# An antibody Fv against sheep interleukin-4

The starting design is an antibody Fv that sits on a mostly helical face of sheep interleukin-4. All structures and outcomes here are predictions from a structural model, unverified by experiment.

Target: HKCDITLEEIIKTLNILTSRKNSCMELPVADVFAAPKNATEKETFCRAGIELRRIYRSHMCLNKFLGGLDRNLSSLASKTCSVNEAKTSTSTLRDLLERLKTIMREKYSKC

Starting design: VH: QVQLVQSGAEVKKPGASVKVSCKAFGYTFTDYDMHWVRQAPGQGLEWVGWIDPDDGKTRYAQKFQGRVTMTRDTSISTAYMELSRLRSDDTAVYYCARDLTSTTPALASWGQGTMVTVSS VL: DIQMTQSPSSVSASVGDRVTIACQASQYTVGIVNWYQQRPGKAPQLLIYKESNLQSGVPSRFSGSGSGTDFTLTINSLQPEDFATYYCQQSGKGLSTFGGGTKLEIK

This is the structural model for those sequences.
């Protein structure tokens, strides 16, 4: 079965984060969905985790929610991923979280 | 030009089984989940389950667990739903329906429906 | 195991009216909710997917909204061809559930 219990928790956390009015949500992040084109889903989630950790370690904002999300996301991510994403376009934390929410809700419907 | 064409009406006695087919046209059959939905006369829609034609994985509504089997034949782009140990309250129109996209779980394309009548 | 309760079970309205149909989930859901129209004697047709996205070919007088437990379908400026039964559907945990339906009568 692919209906991991953490999937529901991830979506609930994403709902909380994306509904918040918080300046940290506008911070720049790598657009992990734009490249590399051949990345697996697990690698993409691993790179998303890297961006989440960078934010909550550097800015001390939303730490409780981003830390929880990071831990739950790790269960769906590869253990390691390449970090030579210097050429990846940028987006905002909000955009990253909205994209994750869409993906997770679709996974939740089909698991 | 997605089209789902179902097999014809069936009349069955209680205790029998029925197998309804759904042939897909106009798209890559293995890329989209196929759902089955039934509707008893004068009643609402009831989801039965889905099959992933690529690997044959299925999920069924709890009500049908143990009585329904969904299969497919990828060489002829056809999905099947078999319901066993029929009862009179299984009398319904049975629809197949395909998801909107490979990732969006919304039933965008529907077959014409197959009437299954269970009577003693 | 989520149940979807639709209200009202039927509604009578005039051409040009605004009609709102509601679905309530039995518990908070993070799953996806879609809306369908079924005209008498026909297979259902998708109207709205993922709460608020209008399916191709559906008139803009239809709209959807909601999250959590409360979901709505709104028809602005009701037309004679909107006479039909409407269903919501929730998908989550690999399962799906339809609401009981709302019959819309034009009068």

Numbering is sequential along each chain. Binder residues are marked VH or VL; unmarked residues are the target's.

Salt bridges join VH Asp33 and VH Asp99 to Lys110, VL Lys50 to Glu106, and VL Glu51 to Arg105. VL Val30 rests against Ile11 and Tyr108, while the CDR-L3 backbone hydrogen-bonds to Tyr108 and Ser109. Each step modifies the running best, and only improvements are carried forward.

## The loops around Tyr108 and Ser109

Problem 1. Does VL Val30Ala/Ile32Glu/Lys93Trp enhance binding?

Solution. No, predicted binding falls sharply, and no reliable pose emerges. Alanine may cover Ile11 poorly, glutamate brings negative charge near Glu106, and tryptophan may crowd Cys3 and Tyr108. Their effects cannot be separated.

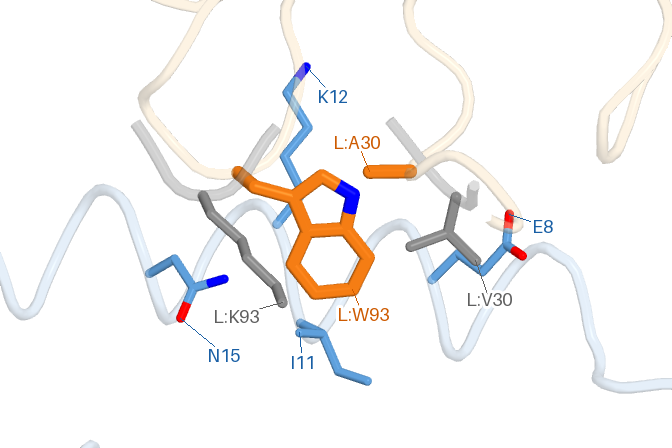
VL Val30Ala/Lys93Trp near Ile11 and Lys12, with the old binder overlaid on the new pose, old side chains gray, new ones orange and target residues blue. Only one of the repeated predictions is pictured each time, with dashes for its possible hydrogen bonds; a bond that most other predictions lack is treated as absent in the text.

Problem 2. VL Tyr28Leu/Gly92Leu/Gly94Met: keep or toss, binding-wise?

Solution. Toss; predicted binding is far worse, with no dependable pose. VL Tyr28 originally only grazes Asn15, but both glycines lie beside Tyr108 and Ser109, where added side chains plausibly obstruct backbone hydrogen bonding.

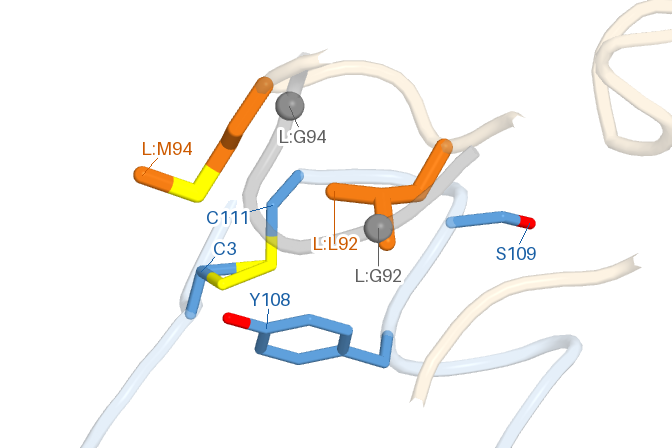
VL Gly92Leu/Gly94Met near Tyr108 and Ser109, with the old binder overlaid on the new pose.

Problem 3. Is VH Ser102Leu with VL Ser96Arg worse at binding than the running best?

Solution. Yes, slightly worse in the model. VH Leu102 makes a backbone hydrogen bond to Lys110, and the long VL Arg96 reaches the Ser109 backbone. Losing the salt bridges from VH Asp33 and VL Lys50 may outweigh these gains.

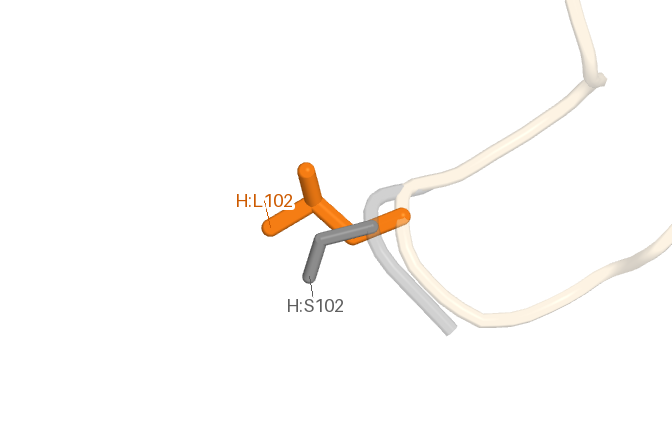
VH Ser102Leu, with no target residue close enough to draw.

Problem 4. Does VH Thr103Tyr/Thr104Ser with VL Gly31Ala hurt binding?

Solution. Yes, it hurts predicted binding. VH Tyr103 meets Thr102 and makes a backbone hydrogen bond to Glu106, VL Ala31 adds contact with Tyr108, and VH Ser104 remains peripheral. The same two salt bridges disappear, again a plausible cost.

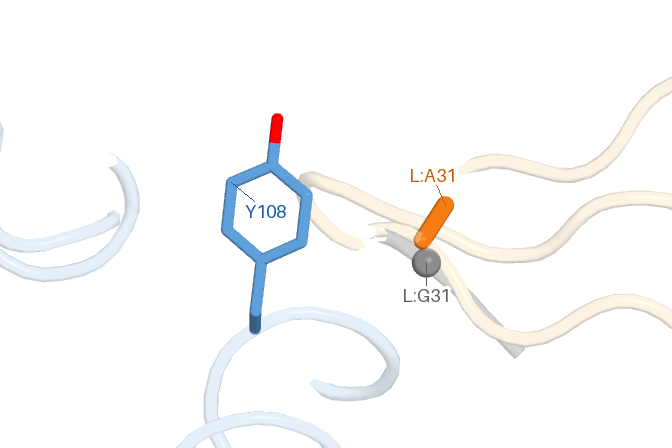
VL Gly31Ala beside Tyr108.

Problem 5. Does VH Pro105Leu with VL Gly92Trp enhance binding?

Solution. No, it greatly reduces modelled binding and leaves the pose uncertain. The compact proline sits against Ser109, with the glycine nearby, so larger replacements may not fit.

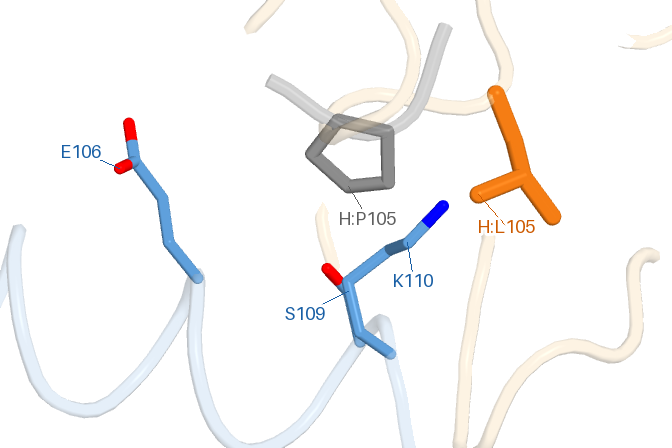
VH Pro105Leu near Glu106, Ser109 and Lys110.

## The charged patch: Arg105, Glu106 and Lys110

Problem 6. VH Trp50Gln/Thr103Asn with VL Ile32Ser: keep or toss?

Solution. Toss; computed binding worsens greatly, without a trustworthy pose. Both VH residues start with only light contacts, whereas VL Ile32 lies against Arg105 and Glu106. Small, polar serine probably cannot replace that packing, though the VH changes may also contribute.

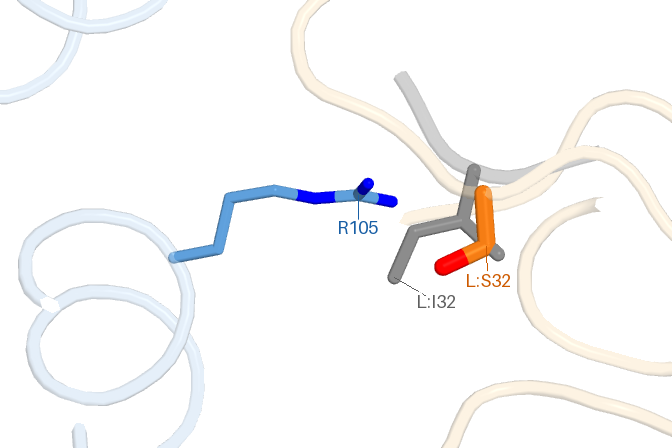
VL Ile32Ser near Arg105, with the old binder overlaid on the new pose.

Problem 7. Is VH Asp99Asn/Thr103Tyr with VL Gly31Ala worse at binding than the running best?

Solution. Yes, it is predicted to be worse. Neutral VH Asn99 releases Lys110, which pairs with VH Asp52 instead, and VH Tyr103 leans on Glu106. However, Glu106 loses VL Lys50 and VL Ile32, and Ser109 loses its hydrogen bond with VL Ser91. Tyrosine may be poor compensation for a charged partner.

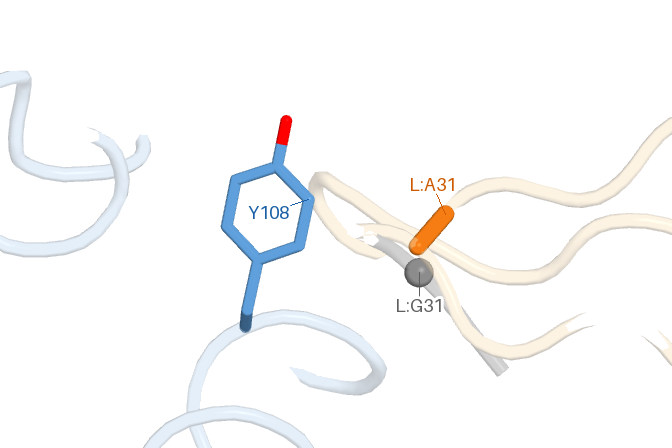
VL Gly31Ala next to Tyr108.

Problem 8. Does VL Val30Met/Ile32Glu hurt binding?

Solution. Yes, expected binding suffers badly, and the pose is unresolved. Methionine lengthens the side chain facing Ile11. As in step 1, glutamate replaces a hydrophobic contact and may be repelled by Glu106, despite Arg105 nearby.

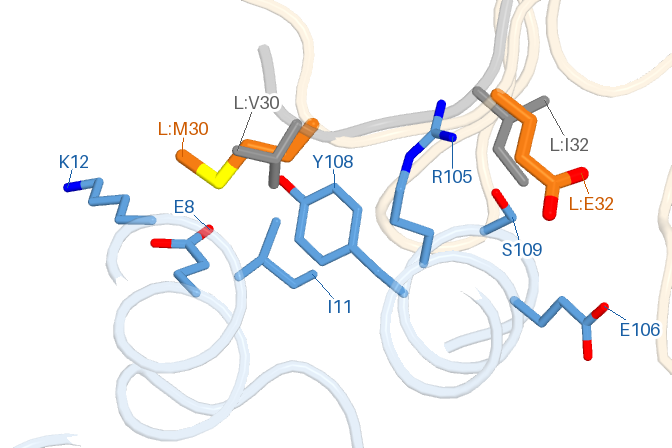
VL Val30Met/Ile32Glu among Ile11, Arg105, Glu106 and Tyr108.

Problem 9. Does VH Ser102Asp with VL Lys50His/Gly94Trp enhance binding?

Solution. No, predicted binding drops steeply, with no credible pose. Aspartate could suit nearby Lys110, but mostly neutral histidine likely forfeits the Glu106 salt bridge, and tryptophan may disrupt backbone pairing with Tyr108 and Ser109.

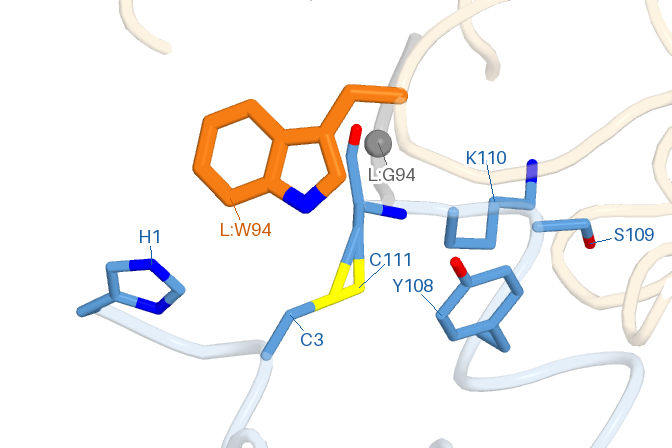
VL Gly94Trp near Cys3, Tyr108 and Ser109.

Problem 10. VH Thr103Tyr with VL Val30His/Gly92Phe: keep or toss?

Solution. Toss; modelled binding is much weaker and placement unreliable. Three rings replace smaller residues around Glu106, Ile11 and Tyr108, which suggests crowding.

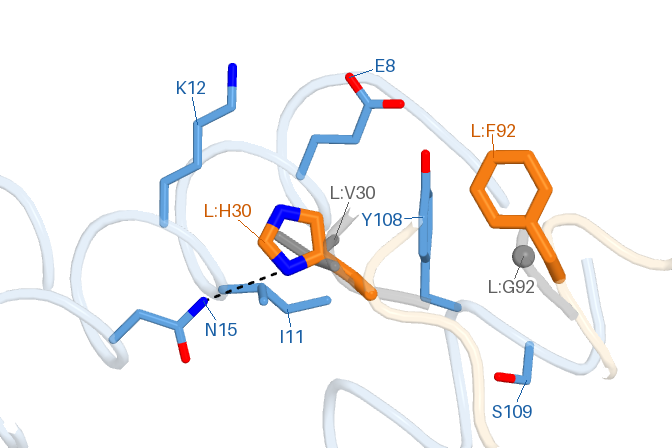
VL Val30His/Gly92Phe near Ile11, Tyr108 and Ser109.

Problem 11. Is VH Lys57Trp/Asp99His/Ser102Tyr worse at binding than the running best?

Solution. Yes, far worse by prediction, and the pose cannot be trusted. Histidine removes a negative charge paired with Lys110, while large aromatics replace residues that only brush Lys2 and Lys110. The added bulk may be hard to accommodate.

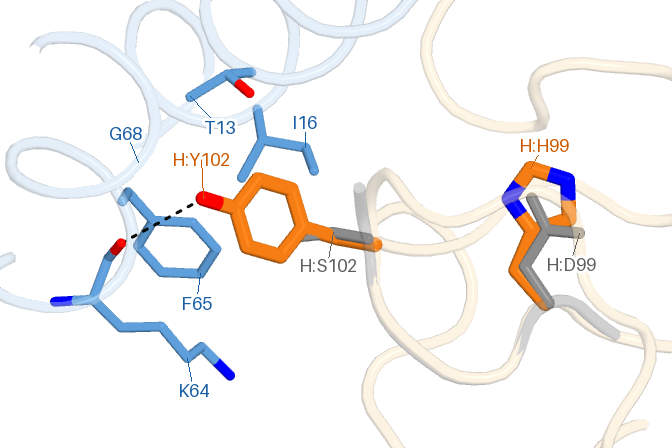
VH Asp99His/Ser102Tyr near Ile16, Lys64 and Phe65, with the old binder overlaid on the new pose.

Problem 12. Does VL Val30Gln/Gly94Gln hurt binding?

Solution. Yes, it severely hurts computed binding, leaving no convincing pose. Polar glutamine may suit Ile11 less than valine does, and may not allow the backbone shape that glycine adopts against Tyr108 and Ser109.

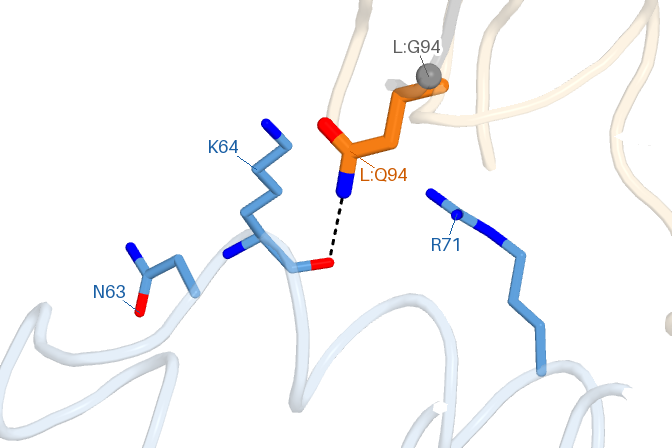
VL Gly94Gln near Asn63, Lys64 and Arg71, with the old binder overlaid on the new pose.

Problem 13. Does VH Asp99Asn/Thr104Lys with VL Gly31Ala enhance binding?

Solution. Yes, it enhances predicted binding and becomes the running best. Where threonine only skims Glu106, VH Lys104 forms a salt bridge, replacing that of VL Lys50, and VH Thr103 adds a hydrogen bond. VH Asp52 takes over from VH Asp99 at Lys110, and the VL Ala31 methyl meets Tyr108. Step 7 shares two of these changes, so the difference lies in adding VH Lys104, retaining VH Thr103, or both.

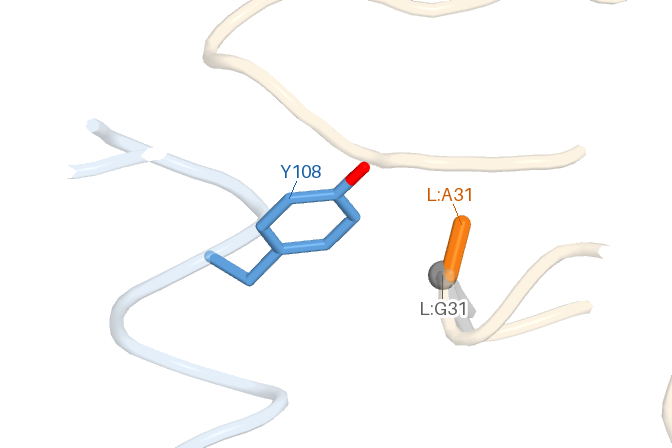
VL Gly31Ala alongside Tyr108.

## The Ser109 backbone and the interface rim

Problem 14. VH Ser102Leu with VL Gln55Ala/Ser96Arg: keep or toss?

Solution. Keep; predicted binding improves, and all three changes carry forward. Only VL Arg96 makes steady contact, hydrogen-bonding to the Ser109 backbone as serine does not. VL Lys93 regains Cys3, while VL Gly94 loses its bond to Tyr108. Two of these changes fare slightly worse in step 3, so the new background or VL Gln55Ala presumably matters.

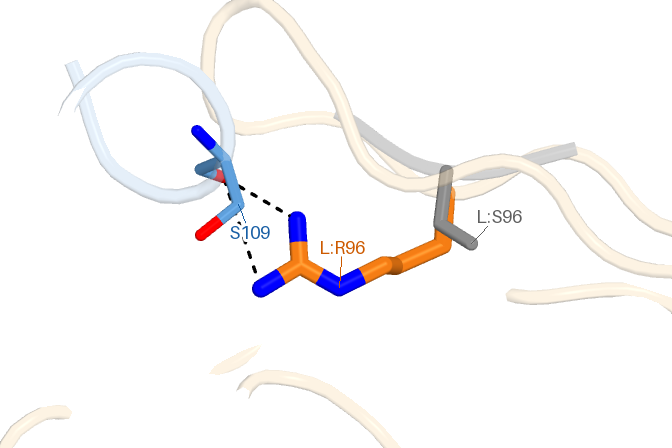
VL Ser96Arg beside Ser109.

Problem 15. Is VH Thr28Asn with VL Asn53Thr worse at binding than the running best?

Solution. No, it is predicted to be better, and both changes stay. Neither position touches the target steadily, before or after. Glu106 gains a hydrogen bond from VL Tyr49 and loses its salt bridge with VH Lys104. These contacts do not clearly explain the improvement.

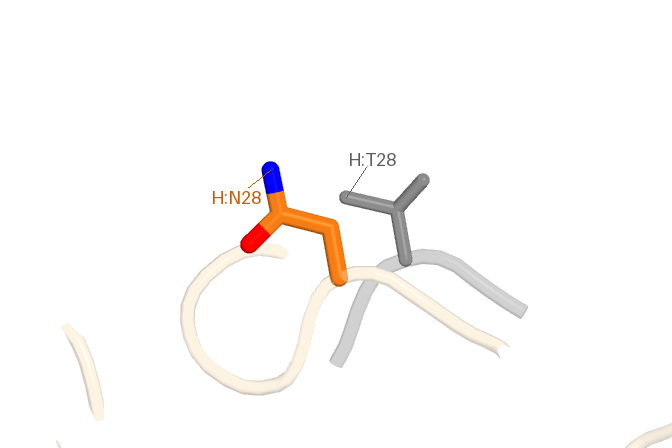
VH Thr28Asn, with no target residue near enough to show.

Problem 16. Does VH Lys104Ser with VL Arg96Leu hurt binding?

Solution. Yes, it hurts modelled binding. VH position 104 only grazes Glu106 either way, but leucine cannot replace arginine's hydrogen bond to Ser109, and VL Tyr49 releases Glu106. These losses plausibly outweigh gains that include a bond from VH Arg59 to the Cys111 backbone.

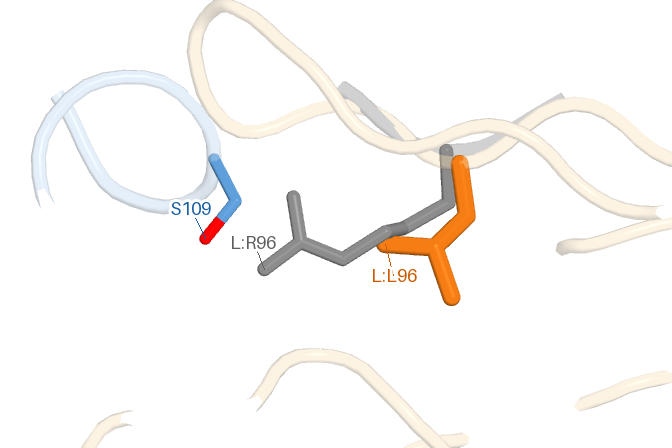
VL Arg96Leu beside Ser109.

Problem 17. Does VH Asp33Trp with VL Val30Met/Lys50Ala enhance binding?

Solution. No, it reduces predicted binding. VH Trp33 trades a salt bridge to Lys110 for packing, and VL Ala50 loses lysine's hydrogen bond to Thr102. VL Met30 keeps valine's contacts and adds Lys12, VH Lys57 reaches His1, and VH Lys104 again pairs with Glu106. The lost polar contacts may matter more.

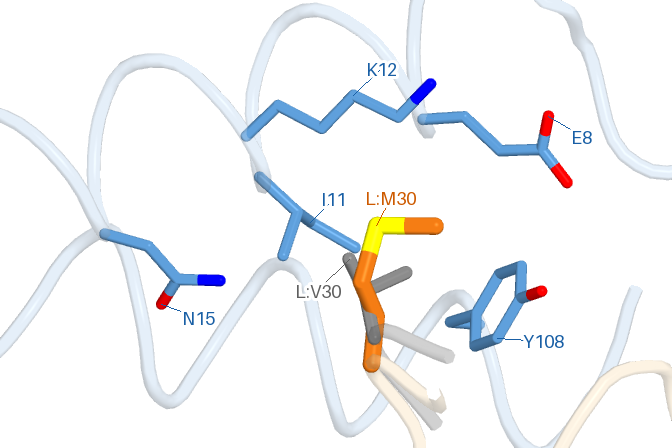
VL Val30Met among Glu8, Ile11, Lys12 and Tyr108.

## The whole interface

The best design comes from step 15 and carries VH Thr28Asn/Asp99Asn/Ser102Leu/Thr104Lys with VL Gly31Ala/Asn53Thr/Gln55Ala/Ser96Arg. Its predicted binding is far better than the starting design's, with moderate confidence in the interface.

Final design: VH: QVQLVQSGAEVKKPGASVKVSCKAFGYNFTDYDMHWVRQAPGQGLEWVGWIDPDDGKTRYAQKFQGRVTMTRDTSISTAYMELSRLRSDDTAVYYCARNLTLTKPALASWGQGTMVTVSS VL: DIQMTQSPSSVSASVGDRVTIACQASQYTVAIVNWYQQRPGKAPQLLIYKESTLASGVPSRFSGSGSGTDFTLTINSLQPEDFATYYCQQSGKGLRTFGGGTKLEIK

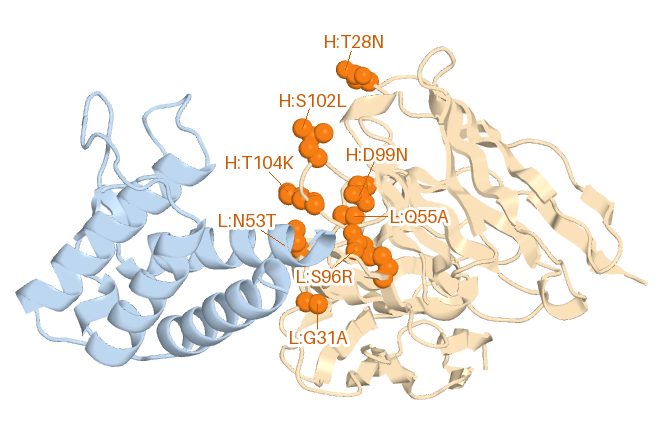
The final complex, with the target pale blue, the binder pale orange and side chains that differ from the start as orange spheres.

The predictions favor complementary partners for the target's charges: acidic VH Asp33 and VH Asp52 at Lys110, acidic VL Glu51 at Arg105, and the hydroxyl-bearing VH Thr103 and VL Tyr49 at Glu106. They also favor long hydrogen-bond donors, with VL Arg96 reaching the Ser109 backbone and VL Lys50 reaching Thr102.

Around Ile11, Arg105 and Tyr108, they favor the modest hydrophobic side chains of VL Val30, VL Ala31 and VL Ile32. Beside Ser109, they favor compact residues: VH Pro105, VL Gly92 and VL Gly94.

Because every step combines changes, these preferences remain inferences. The predictions argue against bulk at those glycines, acidic or small polar residues at VL position 32, and trading salt bridges for packing alone.